The binder covers a largely helical surface of a tetratricopeptide-like helical domain superfamily protein from sunflower, Helianthus annuus. Methionine, leucine, isoleucine and alanine side chains line this surface, interspersed with arginines and other polar residues.

The target sequence, which may be a single domain of the protein, is: MQMKPNDYKMVVSECSMALQVQPGYVRALLRRARAFEAVGKYEMVMLDVQTLLAADPSHRDALEIARRLRGPIIGARQEAQQDLQGS

The starting design is a minibinder of 73 residues: MSEEERRRLLREKGRLYYAEYLIHSAILAAEERGEEAGGVSEEERRELREEIAEMMSDPEIREFFEEIERELA

Co-folded model of the target and the binder:
């Protein structure tokens, strides 16, 4: 089942509230990061990943997200740069 | 290309550079601690450091990073 954009905003809001109470709450950080990934806000994904890795530098789920997204992020950045140069 | 579309692409480029910077930093930090031995070659580590240095040497890219951080505050 594919979530709608408003569903991701609700998940982000809920996780953000939990993180205000407990900034290192691993499940909230992972859930928020996955919600951001679904809507393509990759800088927000990586900020949550960075928080997880600051607390646990060998956190496997956080490292897996980083490795998975490297190719897509570089490709998207290159495409955006080409589109800007093409004008 | 409309001015609106150009501004959108500039913001997306900045966000994607920031994500790339954070990914490179995370991979290098993990390799420095030996947590992912054999996952990234020494040549790859050198390339990642060079890419980060290039980003940080560009005032326009640094301004993108600062703008993103202000939005997060």
């Amino acid at each position: 089942m594919q979530m709608k954009p408003n569903d991701y905003k609700m998940v982000v809001s809920e996780c953000s509230m939990a993180l205000q109470v407990q900034p290192g709450y691993v499940r909230a950080l992972l859930r928020r990061a996955r919600a951001f990934e679904a809507v393509g806000k990759y800088e927000m994904v990586m900020l949550d990943v960075q928080t997880l890795l600051a607390a646990d530098p060998s956190h496997r789920d956080a490292l897996e997200i980083a490795r998975r997204l490297r190719g897509p992020i570089i490709g998207a950045r290159q495409e955006a740069q080409q589109d800007l140069q093409g004008s | 290309m409309s001015e609106e579309e150009r501004r959108r692409l500039l913001r997306e480029k900045g966000r994607l550079y920031y994500a790339e910077y954070l990914i490179h930093s995370a991979i290098l930090a993990a390799e420095e601690r030996g947590e992912e031995a054999g996952g990234v070659s020494e040549e790859e580590r050198r390339e990642l450091r060079e890419e980060i240095a290039e980003m940080m040497s560009d005032p326009e890219i640094r301004e993108f990073f600062e703008e993103i951080e202000r939005e997060l505050a």

Binder helix 1 supplies most of the starting interface, running from target L84, past target R77, I73 and M46, to target L63 and P57. Helix 2 reaches target R70, and helix 3 meets target L47. Each variant is made from the best design so far, called the parent sequence, and is compared with it. All structures and changes in binding are computed predictions, not laboratory measurements.

For E51M, the predicted verdict is a large loss of binding. Binder E51, in helix 2, only grazes target R70, yet the methionine variant has no reliable pose on the target. Removing a negative charge near an arginine may be costly, although so light a contact hardly explains so large an effect.

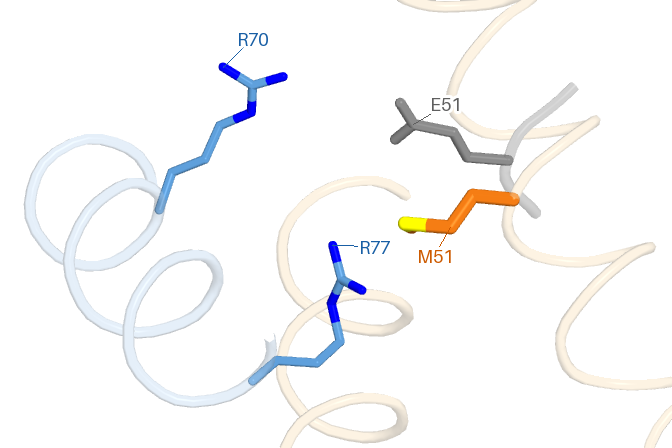
The E51M edit beside target R70 and R77, with the old side chain in gray, the new one in orange and target residues in blue. In every panel, a dashed line is a polar contact in that particular model; the text follows the consensus of the predictions, so the two can differ.

In the L16K variant, predicted recognition of the target is far poorer than in the parent sequence. Binder L16, in helix 1, rests against target A76 and R77, whereas the lysine variant cannot be placed with confidence. Lysine probably sacrifices nonpolar packing while bringing a positive charge close to the arginine.

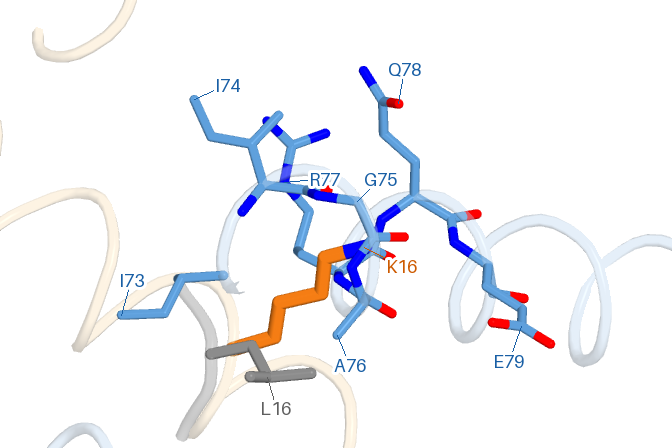
L16K laid onto the parent's pose, with target residues I73 through E79.

Consider L10F, which is predicted to worsen binding greatly. Binder L10, early in helix 1, lies against target L84, and with phenylalanine no convincing complex emerges. Since both side chains are hydrophobic, the likely difficulty is the size and flat shape of the ring.

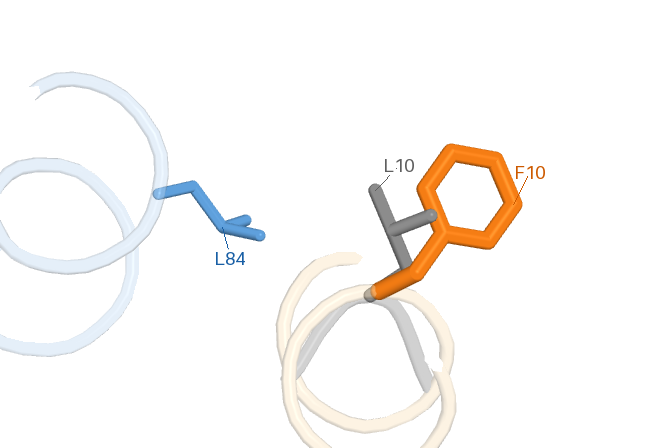
L10F laid onto the parent's pose, beside target L84.

Together, L16F and R33K appear to impair modelled binding severely. In the parent sequence, binder L16 meets target A76 and R77, and binder R33, at the end of helix 1, leans on target P57. The variant's placement is uncertain. Hydrophobicity and charge are preserved, which suggests that shape matters, but either edit could be responsible.

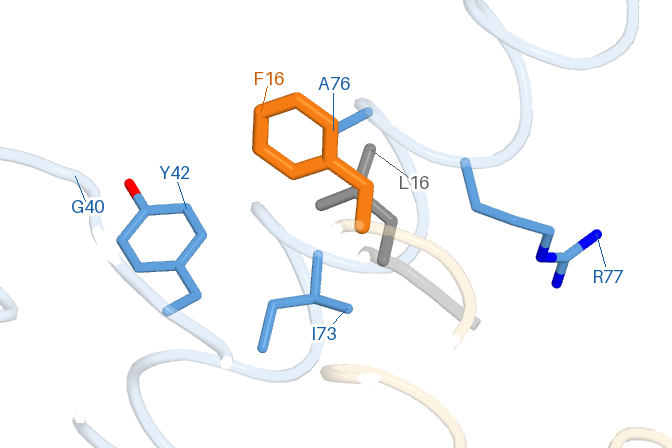
The L16F edit with target Y42, I73, A76 and R77.

For the A26V variant, predicted affinity improves greatly. Alanine at this helix 1 position only brushes target L53 and L63, while valine packs against target M46, Q50 and L53. Its additional methyl groups plausibly fill space that alanine leaves open, burying more nonpolar surface. A26V is carried forward in the new parent sequence.

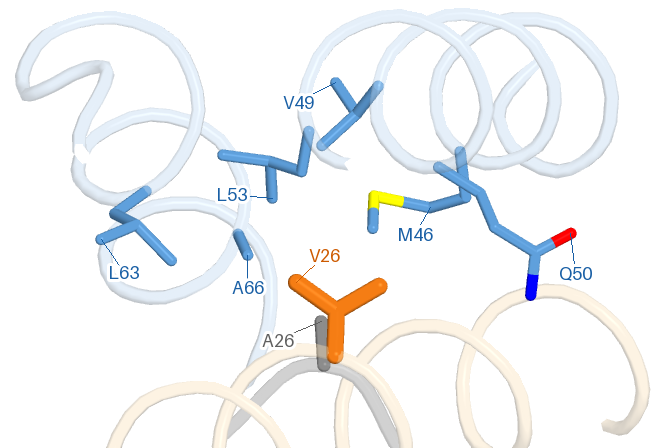
The A26V edit among target M46, V49, Q50, L53, L63 and A66.

Carrying E69R, the binder is expected to attach much less firmly. Neither glutamate nor arginine at this helix 3 position keeps a steady contact with the target, so the contacts do not explain the result. The charge reversal might disturb the binder's fold or weaken its attraction to an arginine-bearing surface.

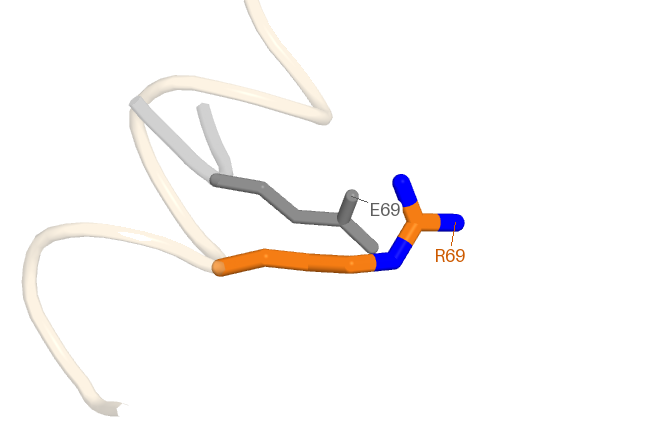
The E69R edit, with no target residue near enough to be drawn.

The computed verdict on L9E is a large loss. Binder L9, in helix 1, packs against target L84, and glutamate makes no lasting contact in its place. Binder L10, K13 and A30 also lose their packing on target L84, Q81 and L63, respectively. New contacts from binder H24 to target I74, binder I27 to target R70 and binder R33 to the backbone of target P57 do not compensate. A charge here probably loosens the hydrophobic cluster around target L84.

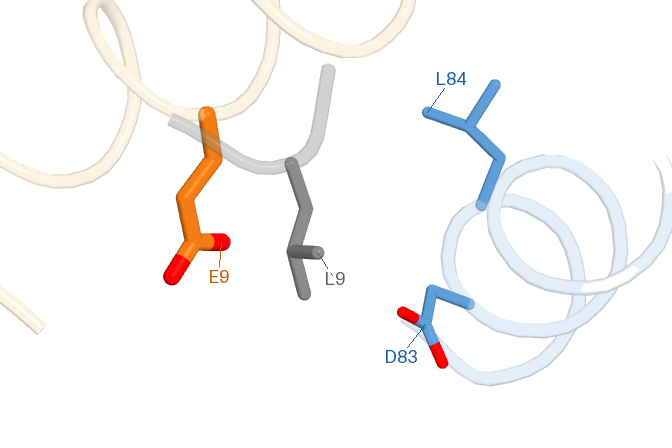
The L9E edit beside target D83 and L84.

In the variant combining L9E and A19P, modelled recognition is far poorer than in the parent sequence. Binder L9 otherwise touches target L84, and binder A19, midway along helix 1, sits against target Y42 and I73, but the variant has no dependable pose. L9E is already damaging alone, so this pair does not reveal the proline's share.

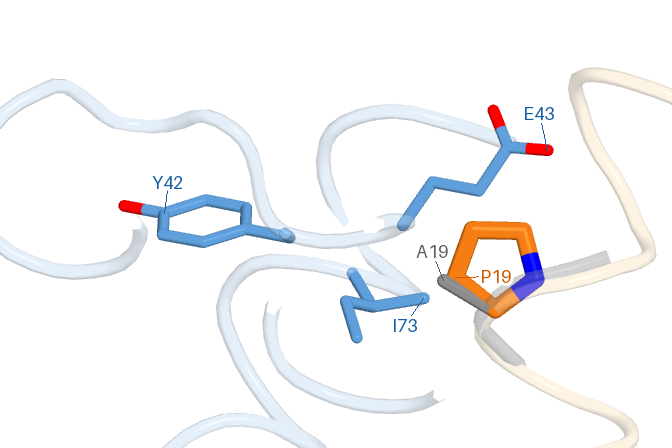
The A19P edit of the L9E and A19P variant, with target Y42, E43 and I73.

Consider K13N with A19P, a pair predicted to weaken binding sharply. Binder K13, in helix 1, lies along target Q81 and L84, and binder A19 against target Y42 and I73. After the edits, the binder cannot be positioned reliably. Asparagine is shorter than lysine, and both new residues are less suited to a helix, so either could contribute.

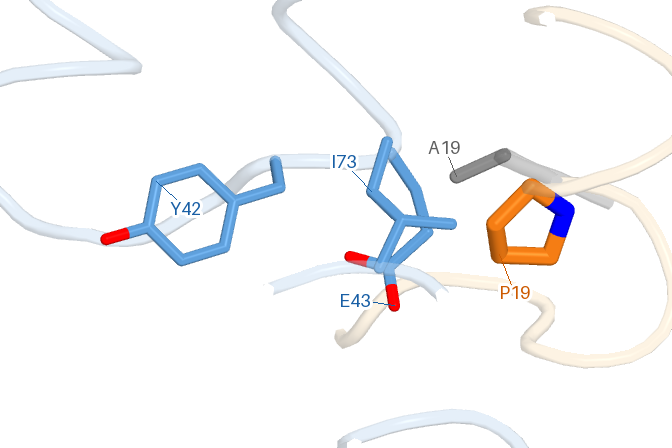
The A19P edit of the K13N and A19P variant, with target Y42, E43 and I73.

L9E combined with K13N appears to impair computed binding greatly. Both new side chains still touch target L84, but binder position 13 no longer reaches target Q81. Farther along the helix, binder V26 loses its packing on target L53, and binder A30 on target L63. Polar residues are presumably poor partners for a leucine even when they touch it, though L9E alone could account for the outcome.

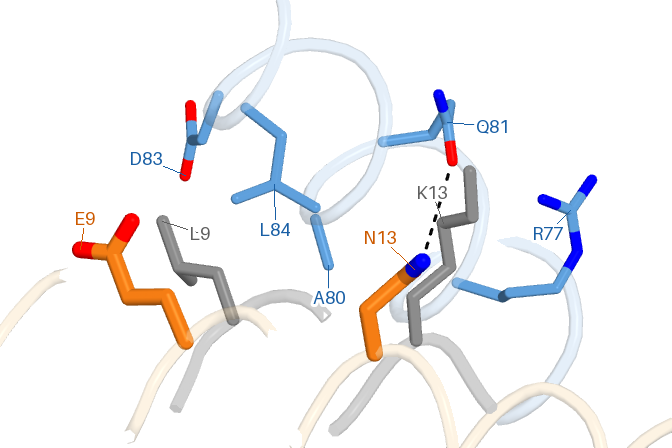
The K13N and L9E edits with target R77, A80, Q81, D83 and L84.

For the variant with A19P alone, predicted affinity declines steeply. The packing of binder A19 against target Y42 and I73 gives way to an unresolved interface. Proline lacks the amide hydrogen needed for a helical hydrogen bond and probably distorts the main binding helix. This edit is thus sufficient for a large loss without either earlier partner.

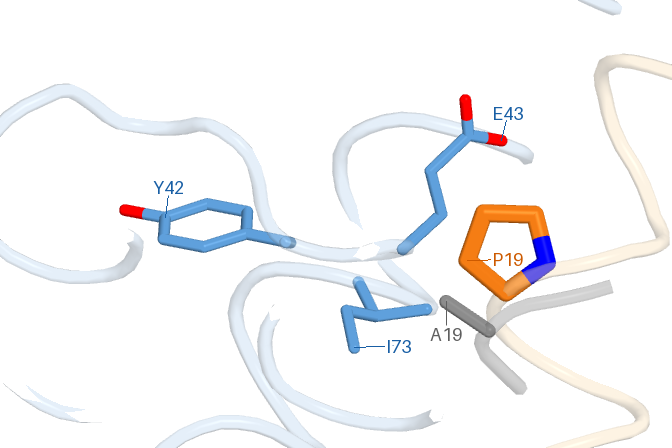
The single edit A19P, with target Y42, E43 and I73.

Carrying A19P and E69R, the binder is expected to hold the target far less firmly. In the parent sequence, binder A19 meets target Y42 and I73, while binder E69 has no steady partner on the target. No trustworthy pose remains, just as with the proline alone, and nothing suggests that one edit offsets the other.

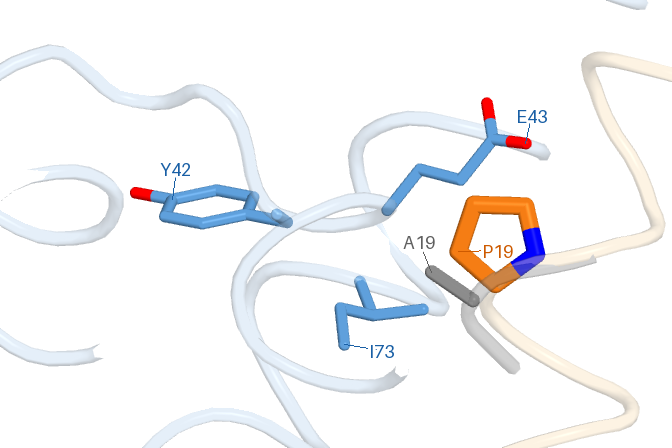
The A19P edit of the A19P and E69R variant, with target Y42, E43 and I73.

For L16Y with A19K, the predicted verdict is a heavy loss. Binder L16 and A19 lie about a helical turn apart and together cover target Y42, I73, A76 and R77. The variant finds no well-defined position. A bulky ring and a long, charged side chain may crowd this close approach, although their effects cannot be separated.

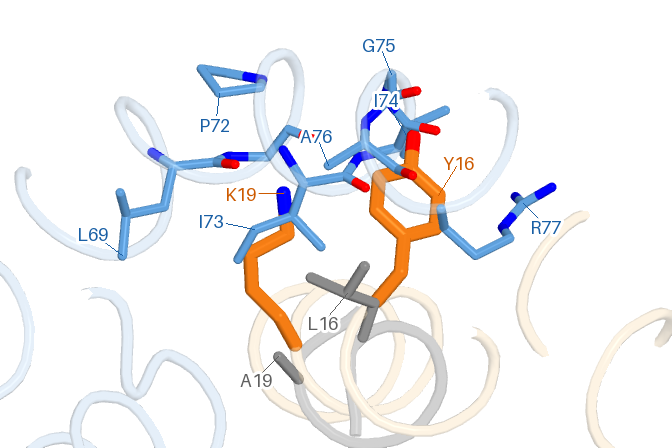
A19K and L16Y laid onto the parent's pose, with target L69, R70 and P72 through R77.

In the M1E and E51H variant, predicted recognition is poorer than in the parent sequence. Binder M1, in the terminal loop, skims target D83 and L84, and glutamate keeps neither contact. Binder E51 forms a salt bridge with target R70 in this parent, whereas histidine merely grazes target R77. Binder K13 also loses its packing on target Q81. The lost salt bridge is a plausible cause, consistent with E51M, but M1E may contribute.

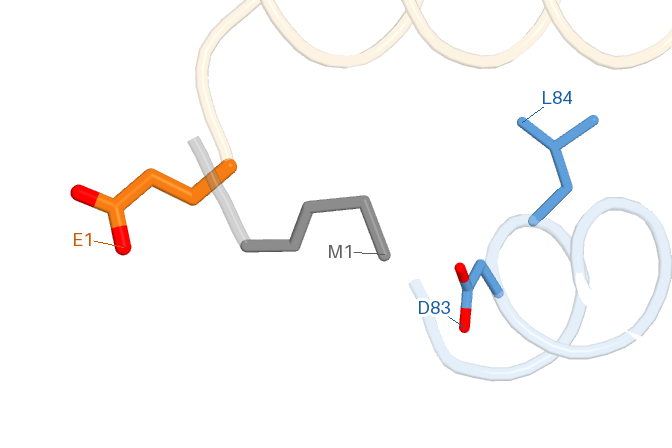
The M1E edit beside target D83 and L84.

Consider R15K with E20L, both in helix 1, which together worsen predicted binding. Lysine keeps the packing of binder R15 on target E43 but not its salt bridge. Binder E20 touches target I74 and pairs with target R77, and leucine trades that charge pair for packing on target I73, I74 and R77. Elsewhere, binder R33 gains a hydrogen bond to the backbone of target P57, while binder K13 and I23 lose packing on target Q81 and I73, respectively. The added nonpolar contact seems not to repay the lost salt bridges.

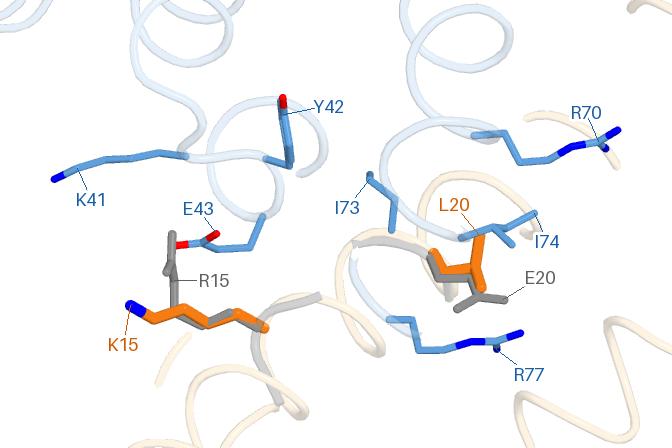
The E20L and R15K edits with target residues including E43, I73, I74 and R77.

I23V with E36G appears to improve modelled binding. In helix 1, the smaller valine gives up target L69 but retains target M46, A66, R70 and I73. In the following loop, binder position 36 exchanges a faint contact with target L63 for one with target R67. Binder H24 gains a hydrogen bond to target R70 and binder I27 packs against the same arginine, while binder V26 and A30 lose target L53 and L63, respectively. A smaller side chain or a more flexible loop may let the helix settle toward target R70. Neither edit is tested alone, and both join the parent sequence.

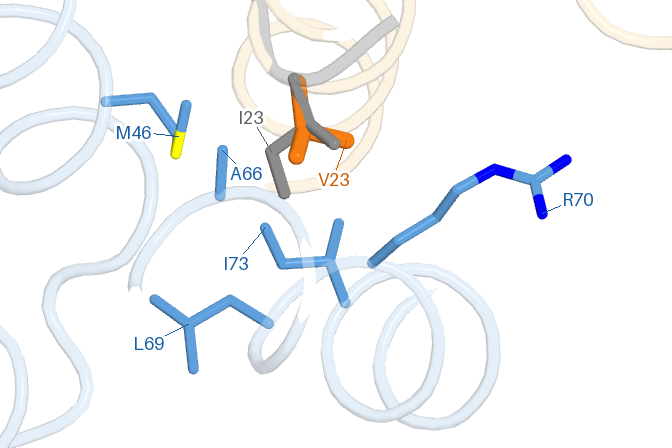
The I23V edit among target M46, A66, L69, R70 and I73.

For the K13N and E69R variant, computed affinity falls sharply. Binder K13 rests on target L84, while asparagine instead touches target A80 and hydrogen-bonds to target R77. Binder Y17 loses its hydrogen bond to target Q81, and binder position 69 still has no steady target contact. Because E69R alone is very damaging in an earlier parent, the loss cannot be assigned to K13N.

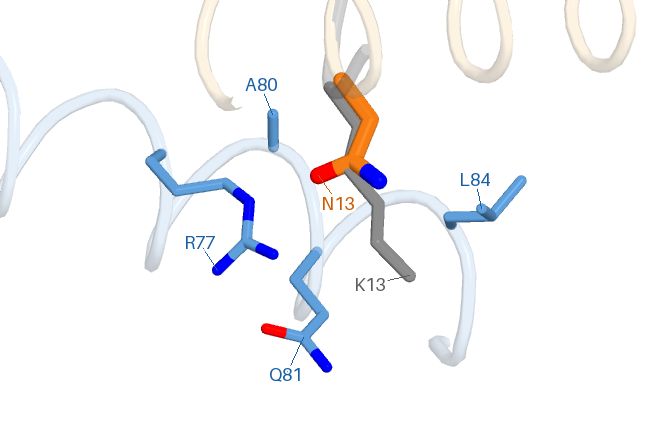
The K13N edit with target R77, A80, Q81 and L84.

Carrying S25Q and L48M, the binder is expected to attach more firmly. Binder position 25, in helix 1, makes no persistent target contact before or after. In helix 2, binder L48 scarcely reaches target R70, whereas methionine packs against it. The longer, flexible side chain may fit along the arginine's aliphatic stem, and glutamine favors a helix more than serine does. Either could help, and both edits are kept.

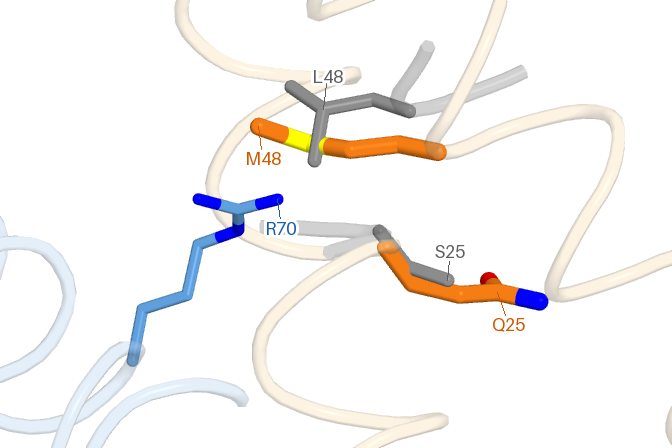
The L48M and S25Q edits with target R70.

The best design overall carries I23V, S25Q, V26 from the A26V edit, E36G and L48M. It has a confidently modelled interface and is predicted to bind far better than the starting design.

Its sequence is: MSEEERRRLLREKGRLYYAEYLVHQVILAAEERGEGAGGVSEEERREMREEIAEMMSDPEIREFFEEIERELA

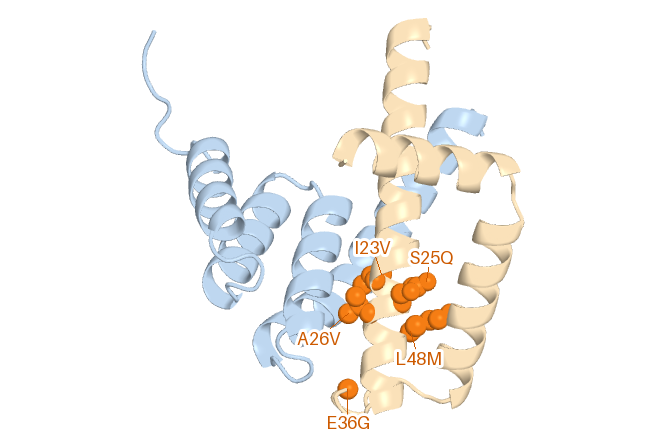
The whole final complex, with the target in pale blue, the binder in pale orange and the side chains that differ from the start as orange spheres.

Against this target, the predictions favor an unbroken helix with a closely fitted, mostly aliphatic face. Binder L9 and L10 cover target L84, binder L16 meets target A76 and R77, and the small binder A19 fits against target Y42, E43 and I73. Valine at binder position 26, which ends up against target M46, Q50 and A66, is the only improvement traced to a single edit. Binder V23 and M48 both pack on target R70 and are favored in combination with binder G36 and Q25, respectively.

Around this face, the predictions favor complementary charges, with binder R15 opposite target E43, binder E20 opposite target R77 and binder E51 near target R70, although the first two are only edited together. They disfavor proline at binder position 19, glutamate at 9, lysine at 16 and phenylalanine at 10, and aromatic residues at 16 fare poorly in the combinations tried. They also favor keeping glutamate over arginine at binder position 69, a residue that matters to predicted binding even without a steady contact with the target.